User: The target is an Actinomycetes protein, mycothiol-dependent maleylpyruvate isomerase metal-binding domain-containing protein.

Target sequence: MPNTLEFADLGEAIGNATAVLRNNAASAGLAVAVPTCPGWTMHDLLAHQGMVHRWAAAKVRDEPTRHDPEVLAEAAASDDLLQWLDDGMVDLLNALAGAPDDLEVPFFLMDAPAPRQAWTRRQAHETTIHGVDAMAARLGRAPLPQELWFSPALARDGIDELLMGFTGLAHYGLTLPRPARVSVQTDDGLGAWTVAIGPDGAVPASGAHPDADTVLTGSARGLYTGLWNRGDAFTTHGDPEPLRFLREQLRVAR

Starting minibinder: DYEELLEEWEELSDALDEVKEKIEEYKEQGDTEGAEKATEEYKELYKIYKPVDFDLDRMYFRYI

The predicted pose of the binder on its target:
Amino acid sequence: MPNTLEFADLGEAIGNATAVLRNNAASAGLAVAVPTCPGWTMHDLLAHQGMVHRWAAAKVRDEPTRHDPEVLAEAAASDDLLQWLDDGMVDLLNALAGAPDDLEVPFFLMDAPAPRQAWTRRQAHETTIHGVDAMAARLGRAPLPQELWFSPALARDGIDELLMGFTGLAHYGLTLPRPARVSVQTDDGLGAWTVAIGPDGAVPASGAHPDADTVLTGSARGLYTGLWNRGDAFTTHGDPEPLRFLREQLRVAR
Amino acid sequence: DYEELLEEWEELSDALDEVKEKIEEYKEQGDTEGAEKATEEYKELYKIYKPVDFDLDRMYFRYI
């Protein structure tokens, strides 16, 4: 699959992004607001990430997950939240490394690779986007693409996961009475996707569409963070409304 | 309905915790047969839990 990283690279990305979370929290403090996650402090962000890592580890081990409030209470009671975060990351990485190549556990995104890689990929991007949130808390604004630590290749993998794995899920309500196409093209010429949104839902595909109503261009990193609503470091061509709808529906709702 | 599914999930999760506690109690008592029977109960309950847990995941994402 084009624009998909290997298991080992995705595992390394989890570690790198957790370090970004920890280091920005150490620098900015736990009480600072996270502008890209309204209503959250840095403490909330780290507690959330440590909870998600523990959740993913249980999934990979084919075990029941803990109640979210219980895990968040554990974070709140911790004497050292940064260590608690690192411990959760280590737990996840141990679960992933110990899982067989032919791991058979459920995974919930569409168009996903085999489960071991799918879970690693999901956690690499979950952690990376929250690393962006931690940088945003330190900076007081969403980071610019040139300020980001991760490679364009990781960003292209993340755009692929988002567009190919998430947009077709009914939960996001990506329906329009008149069809519209949104194409996404990275400036490096190495990534292109189209999401066709119609009355029956959204259908993603690799490649740009010559008749797209909307075309997004930009650096891989700018498109990646922009599609996750962490900034606007990209250019929109054509009708802006299909993109506004897409980004609004992809915004996380509780 | 998400709230109904979450309630079902919480009930199954609590039930799994209770059986897990039974297993630990049997092990502390040295009751190998009791622990084995409770472990089978846990496995059967887990089979009921998994599809509910999967449906919840597709309706609610614990990230972003």

Model: Every structure and binding effect discussed here is computed, not measured.

User: Does E28A strengthen binding?

Model: No, predicted binding stays about the same. Binder position 28, in helix 1, makes no lasting target contact as glutamate or alanine. The starting design remains the current lead.

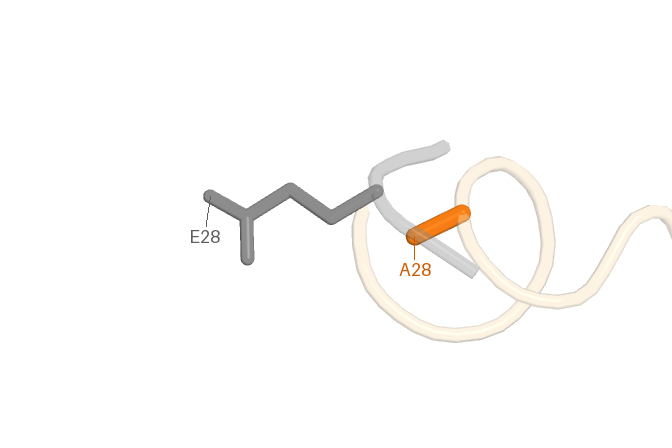
E28A, with no target residue near enough to draw; close-ups show old side chains gray, new ones orange and target residues blue. In every panel, a dashed line is a polar contact in that particular model; some don't hold up in repeat predictions, and the text doesn't count them.

User: What's the likely effect of K50N+Y60I?

Model: Likely a large loss in predicted binding. In helix 2, binder Lys50 forms a salt bridge with target Asp62 and rests against Pro106, while binder Tyr60 hydrogen-bonds to target Arg254. The variant removes both the charge and the hydroxyl, and cannot be placed reliably.

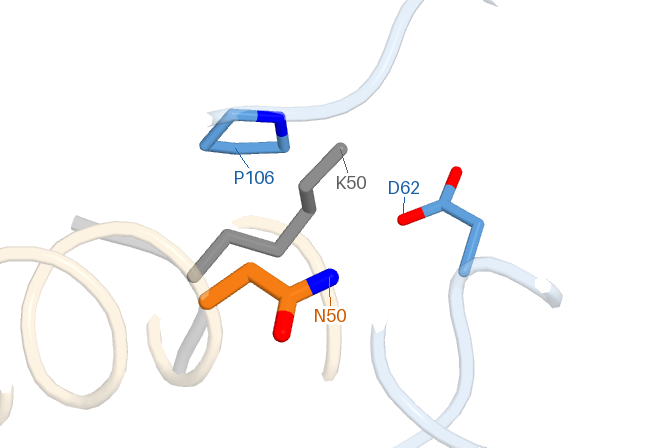
K50N, overlaid on the lead's pose, with target Asp62 and Pro106.

User: Does W9Y+K50E+R58E+Y63R reduce the binder's hold?

Model: Yes, the predicted hold is greatly reduced. Binder Trp9, Arg58 and Tyr63 originally meet target His67, Phe108 and Phe166, respectively. The new contacts are uncertain, though binder Glu50 could repel target Asp62.

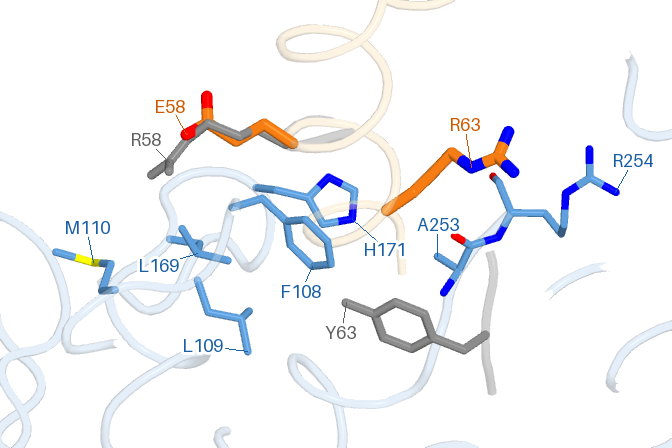
Y63R+R58E, overlaid on the lead's pose, with target Phe108, Leu169 and Arg254.

User: Report the expected outcome of I64R relative to the current lead.

Model: Likely comparable, so it is not kept. The binder's last residue trades hydrophobic packing against target Trp228 and Val252 for contacts with Trp40 and Arg254 and a backbone hydrogen bond to Arg230, which may compensate.

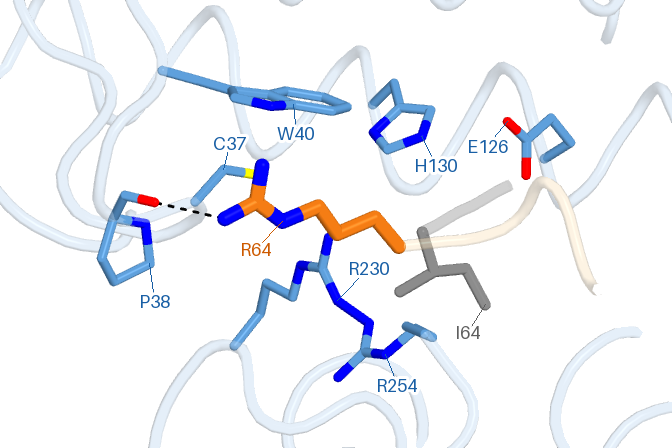
I64R with target Trp40, Arg230 and Arg254.

User: What does Y42F+D53Y+Y60F+Y63F do to the strength of the complex?

Model: It is predicted to weaken it sharply. No dependable arrangement emerges. Binder Asp53 loses the charge that pairs with target Lys59, and three binder tyrosines lose their hydroxyls, but these effects cannot be separated.

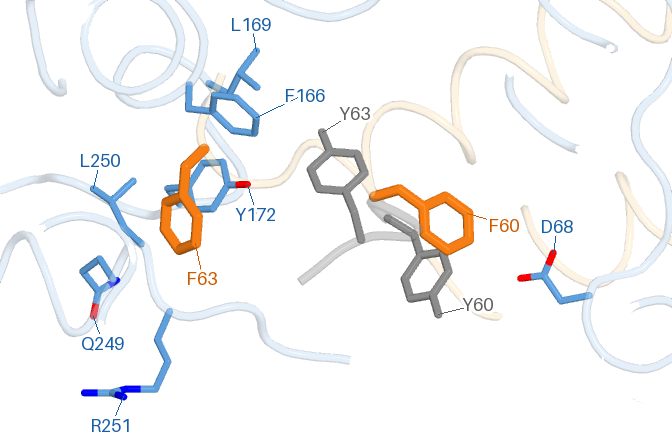
Y63F+Y60F, overlaid on the lead's pose, with target Asp68, Phe166 and Tyr172.

User: Does Y49E strengthen binding?

Model: No, predicted binding gets weaker. Binder Tyr49, in helix 2, lies against target Pro64 and hydrogen-bonds to the Thr65 backbone. Glutamate keeps neither contact, suggesting that this target loop suits a ring with a polar tip.

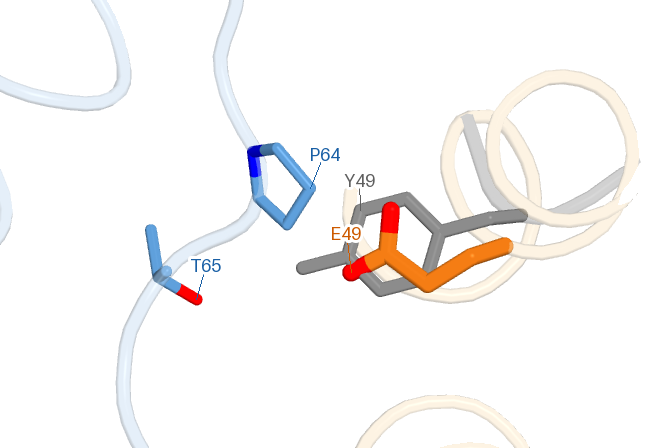
Y49E with target Pro64 and Thr65.

User: What's the likely effect of F61A?

Model: Likely a gain in predicted binding, making this the current lead. Phe61, in the binder's tail, touches target Phe108, Leu169, His171 and Tyr172, whereas alanine keeps only Tyr172. Binder Ile64 also gains target Ala253. Less bulk may let the tail settle better.

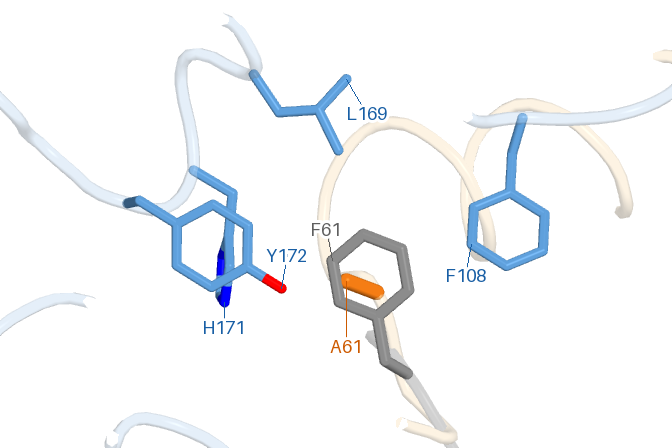
F61A with target Phe108, Leu169, His171 and Tyr172.

User: Does L16M+Y46R+Y49Q+K50G loosen the binder's hold?

Model: Yes, the modelled hold is far weaker. All four original binder residues grip the target loop from Asp62 to Thr65, with Tyr46 supplying both packing and hydrogen bonds. Disrupting that grip may be why the variant finds no clear placement.

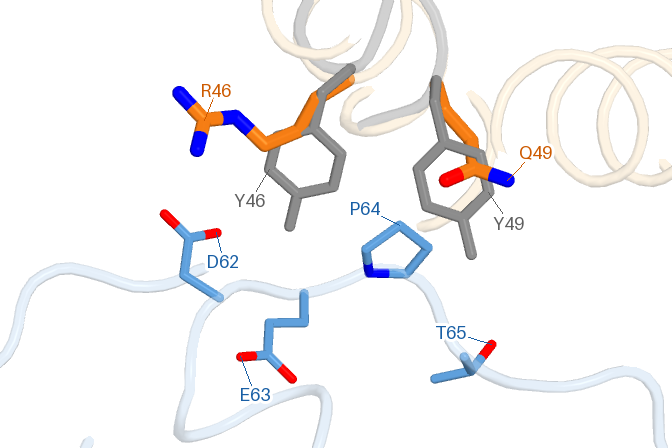
Y46R+Y49Q, overlaid on the lead's pose, with target Asp62 through Thr65.

User: Report the expected outcome of W9S against the current lead.

Model: Likely impaired. Binder Trp9, in helix 1, leans on target His67, while serine makes no stable contact. Binder Glu10 now meets that histidine, but apparently cannot replace the broad ring.

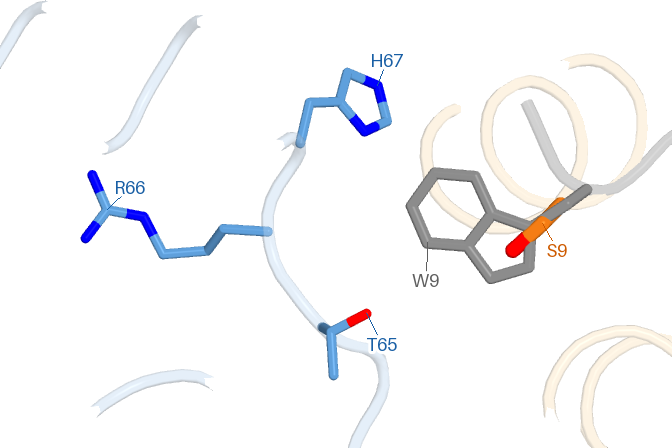
W9S with target Thr65, Arg66 and His67.

User: What does Y49H+D53R+F54W+I64M do to the complex?

Model: It weakens it greatly in the prediction. The bound geometry is unresolved, but binder Arg53 could repel target Lys59, and enlarging binder Phe54 could spoil its fit against target Pro106 and Phe108.

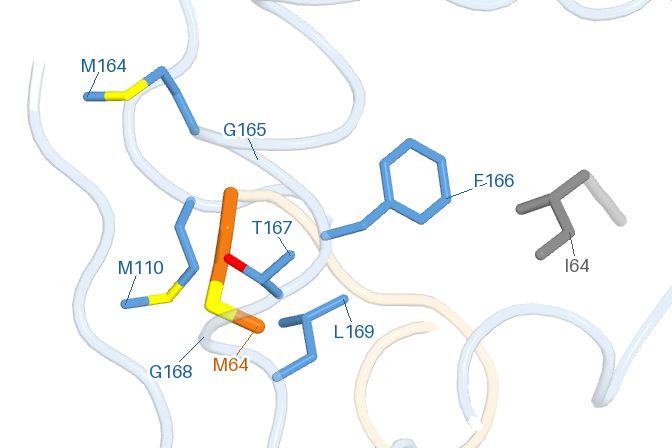
I64M, overlaid on the lead's pose, with target Met110, Phe166 and Leu169.

User: Does Y49H+K50S+M59E+Y63R strengthen binding?

Model: No, computed binding is much weaker. In the current lead, binder Tyr63 nestles against target Met51, Val52 and Trp55, and binder Tyr49 and Lys50 hold the loop around target Pro64. Both patches may suffer, though the new contacts are too uncertain to tell.

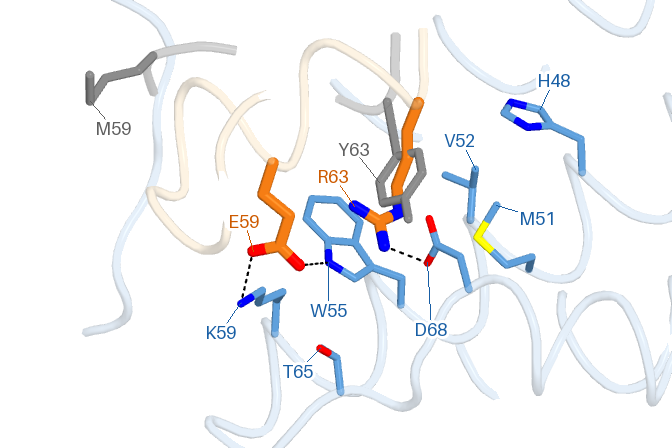
Y63R+M59E with target Met51, Val52, Trp55 and Asp68.

User: What's the likely effect of Y42F+D53S?

Model: Likely no real change, so the current lead stays. Binder Phe42 sits against target Pro64, which tyrosine only grazes, while binder Ser53 replaces the salt bridge to target Lys59 with a hydrogen bond. The effects may be small or may cancel.

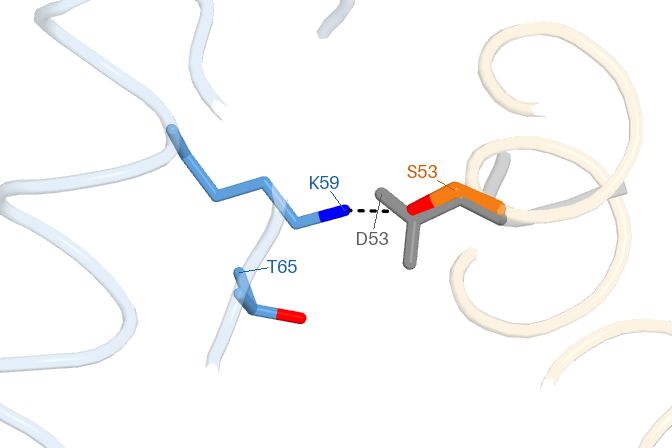
D53S with target Lys59 and Thr65.

User: Does Y42F+R62L+Y63D+I64R reduce the binder's hold?

Model: No, the predicted hold becomes firmer, and this is now the current lead. The binder shifts. Its Arg62 sits near the like-charged target Lys59, whereas leucine there tucks among target Phe166, Tyr172, Trp228, Leu250 and Val252. Binder position 64 leaves that hydrophobic patch, takes over from binder Tyr63 against target Val52 and Trp55, and forms a salt bridge with Asp68. The backbone of binder Asp63 hydrogen-bonds to target His48, and binder Phe42 meets target Pro64. The tail's chemistry seems better matched, though no mutation earns the credit alone.

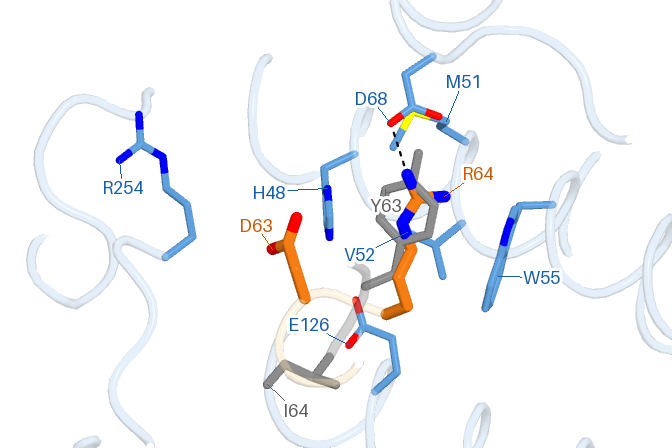
I64R+Y63D with target His48, Val52, Trp55 and Asp68.

User: Report the expected outcome of W9V+Y46V+K50W+D63F against the current lead.

Model: Likely severely impaired, with no trustworthy bound structure. Small valines probably cannot replace the binder's rings against target His67 and Pro64, and tryptophan cannot form a salt bridge with target Asp62.

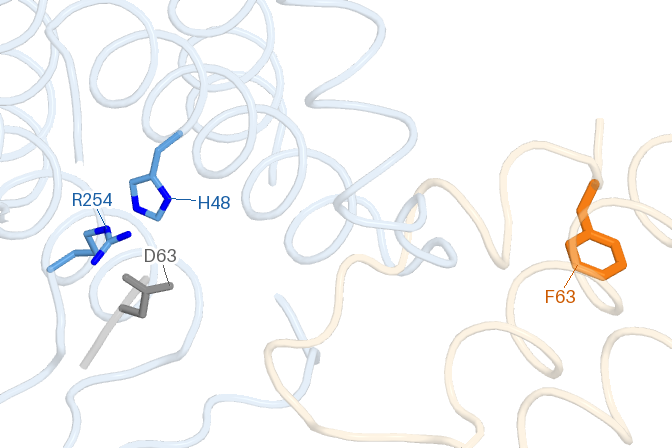
D63F, overlaid on the lead's pose, with target His48 and Arg254.

User: What does L16Y+K50G do to the strength of the complex?

Model: It is expected to weaken it greatly. Placement is uncertain, but tyrosine may crowd target Pro64 where binder Leu16 fits. Glycine removes the charge pairing with target Asp62 and may destabilize the binder's helix 2.

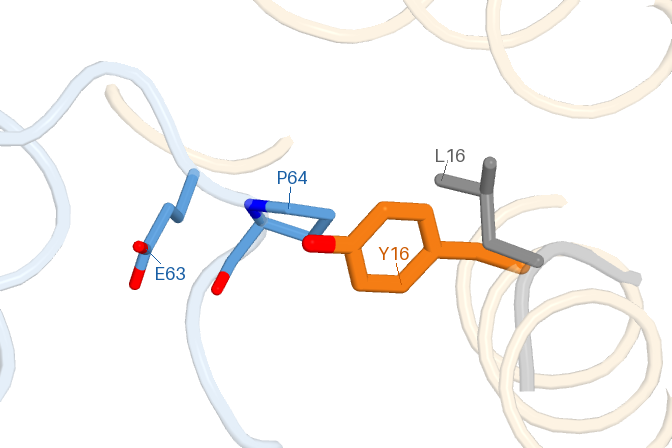
L16Y, overlaid on the lead's pose, with target Glu63 and Pro64.

User: Does D53E+F54L+A61L+D63L strengthen binding?

Model: No, predicted binding gets far weaker. Binder Glu53 and Leu61 keep their predecessors' partners, and binder Leu63 swaps target His48 for a patch including His130 and Trp228. However, binder positions 54 and 58 stop packing against target Phe108, and binder Arg64 loses target Val52 and Gln123. Those losses may outweigh the new contacts.

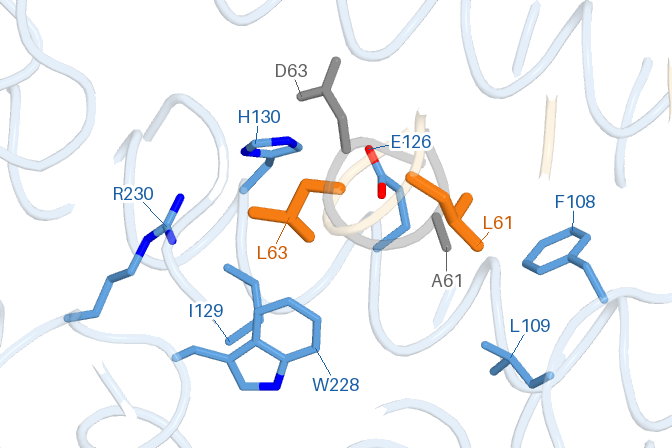
D63L+A61L with target Phe108, Glu126, His130 and Trp228.

User: What's the likely effect of E10Y+F42W+R58Y+L62W?

Model: Likely no real change, so none is kept. Binder Tyr10 and Trp42 still meet target His67 and Pro64. Binder Tyr58 trades target Phe108 for Leu169, and binder Trp62 touches only target Val252 and Ala253. Larger rings appear to bring no net benefit.

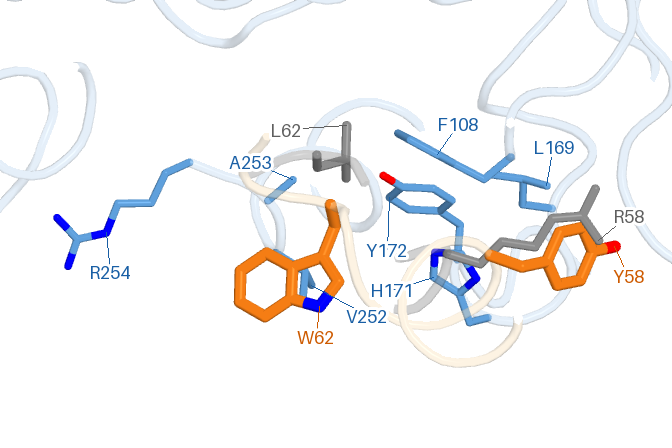
L62W+R58Y with target Phe108, Leu169, Val252 and Ala253.

User: Does D53S+Y60E reduce the binder's hold?

Model: No, the computed hold becomes firmer, making this the current lead. Binder Ser53 hydrogen-bonds to target Lys59 in place of a salt bridge, and binder Asp57 gains contact with target Trp55. Binder position 60, previously without a steady partner, now puts a negative charge near target Asp68. That is normally unfavorable, so the contacts do not readily explain the gain.

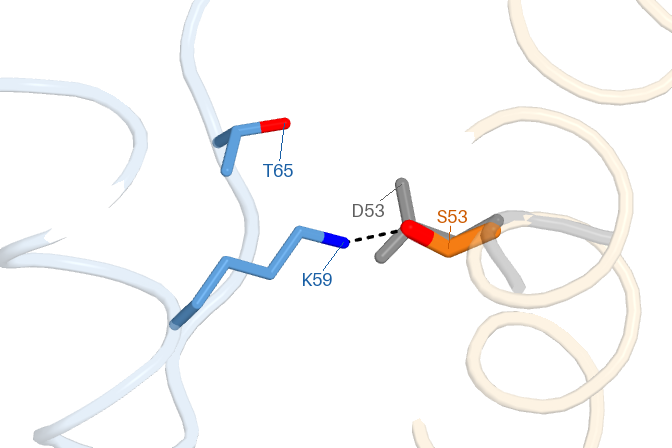
D53S with target Lys59 and Thr65.

User: Which design is best overall?

Model: The one carrying Y42F+D53S+Y60E+F61A+R62L+Y63D+I64R, which is predicted to bind far better than the start.

Its sequence: DYEELLEEWEELSDALDEVKEKIEEYKEQGDTEGAEKATEEFKELYKIYKPVSFDLDRMEALDR

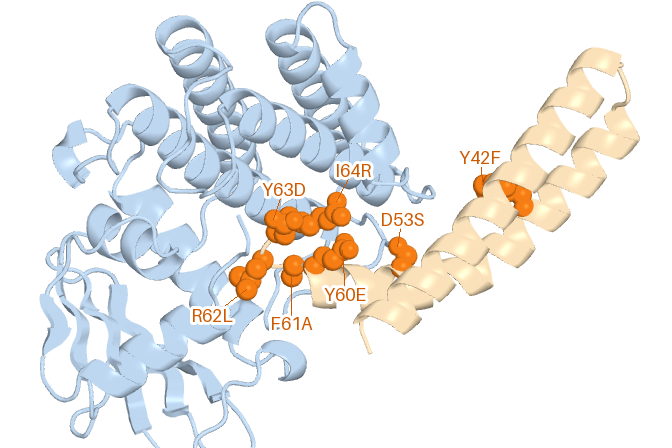
The final complex, with the target pale blue, the binder pale orange and side chains that differ from the start as orange spheres.

User: What does this target want from a binder?

Model: The predictions favor aromatic rings against the target loop from Asp62 to His67. Single mutations support binder Trp9 and Tyr49, while binder Leu16, Phe42 and Tyr46 surround target Pro64. Binder Lys50 pairs with target Asp62, and every variant replacing it fares far worse, though it never changes alone.

Further along helix 2, they favor binder Phe54 and Arg58 against target Phe108, with binder Asp57 and a small polar residue at 53 facing target Lys59. The favored tail combines a small Ala61, Leu62 in the hydrophobic patch around target Phe166 and Trp228, and binder Arg64 beside target Trp55 and Asp68.

The predictions argue against stripping the binder's rings at 9 or 49, replacing several loop-gripping residues at once, or adding side-chain bulk for its own sake.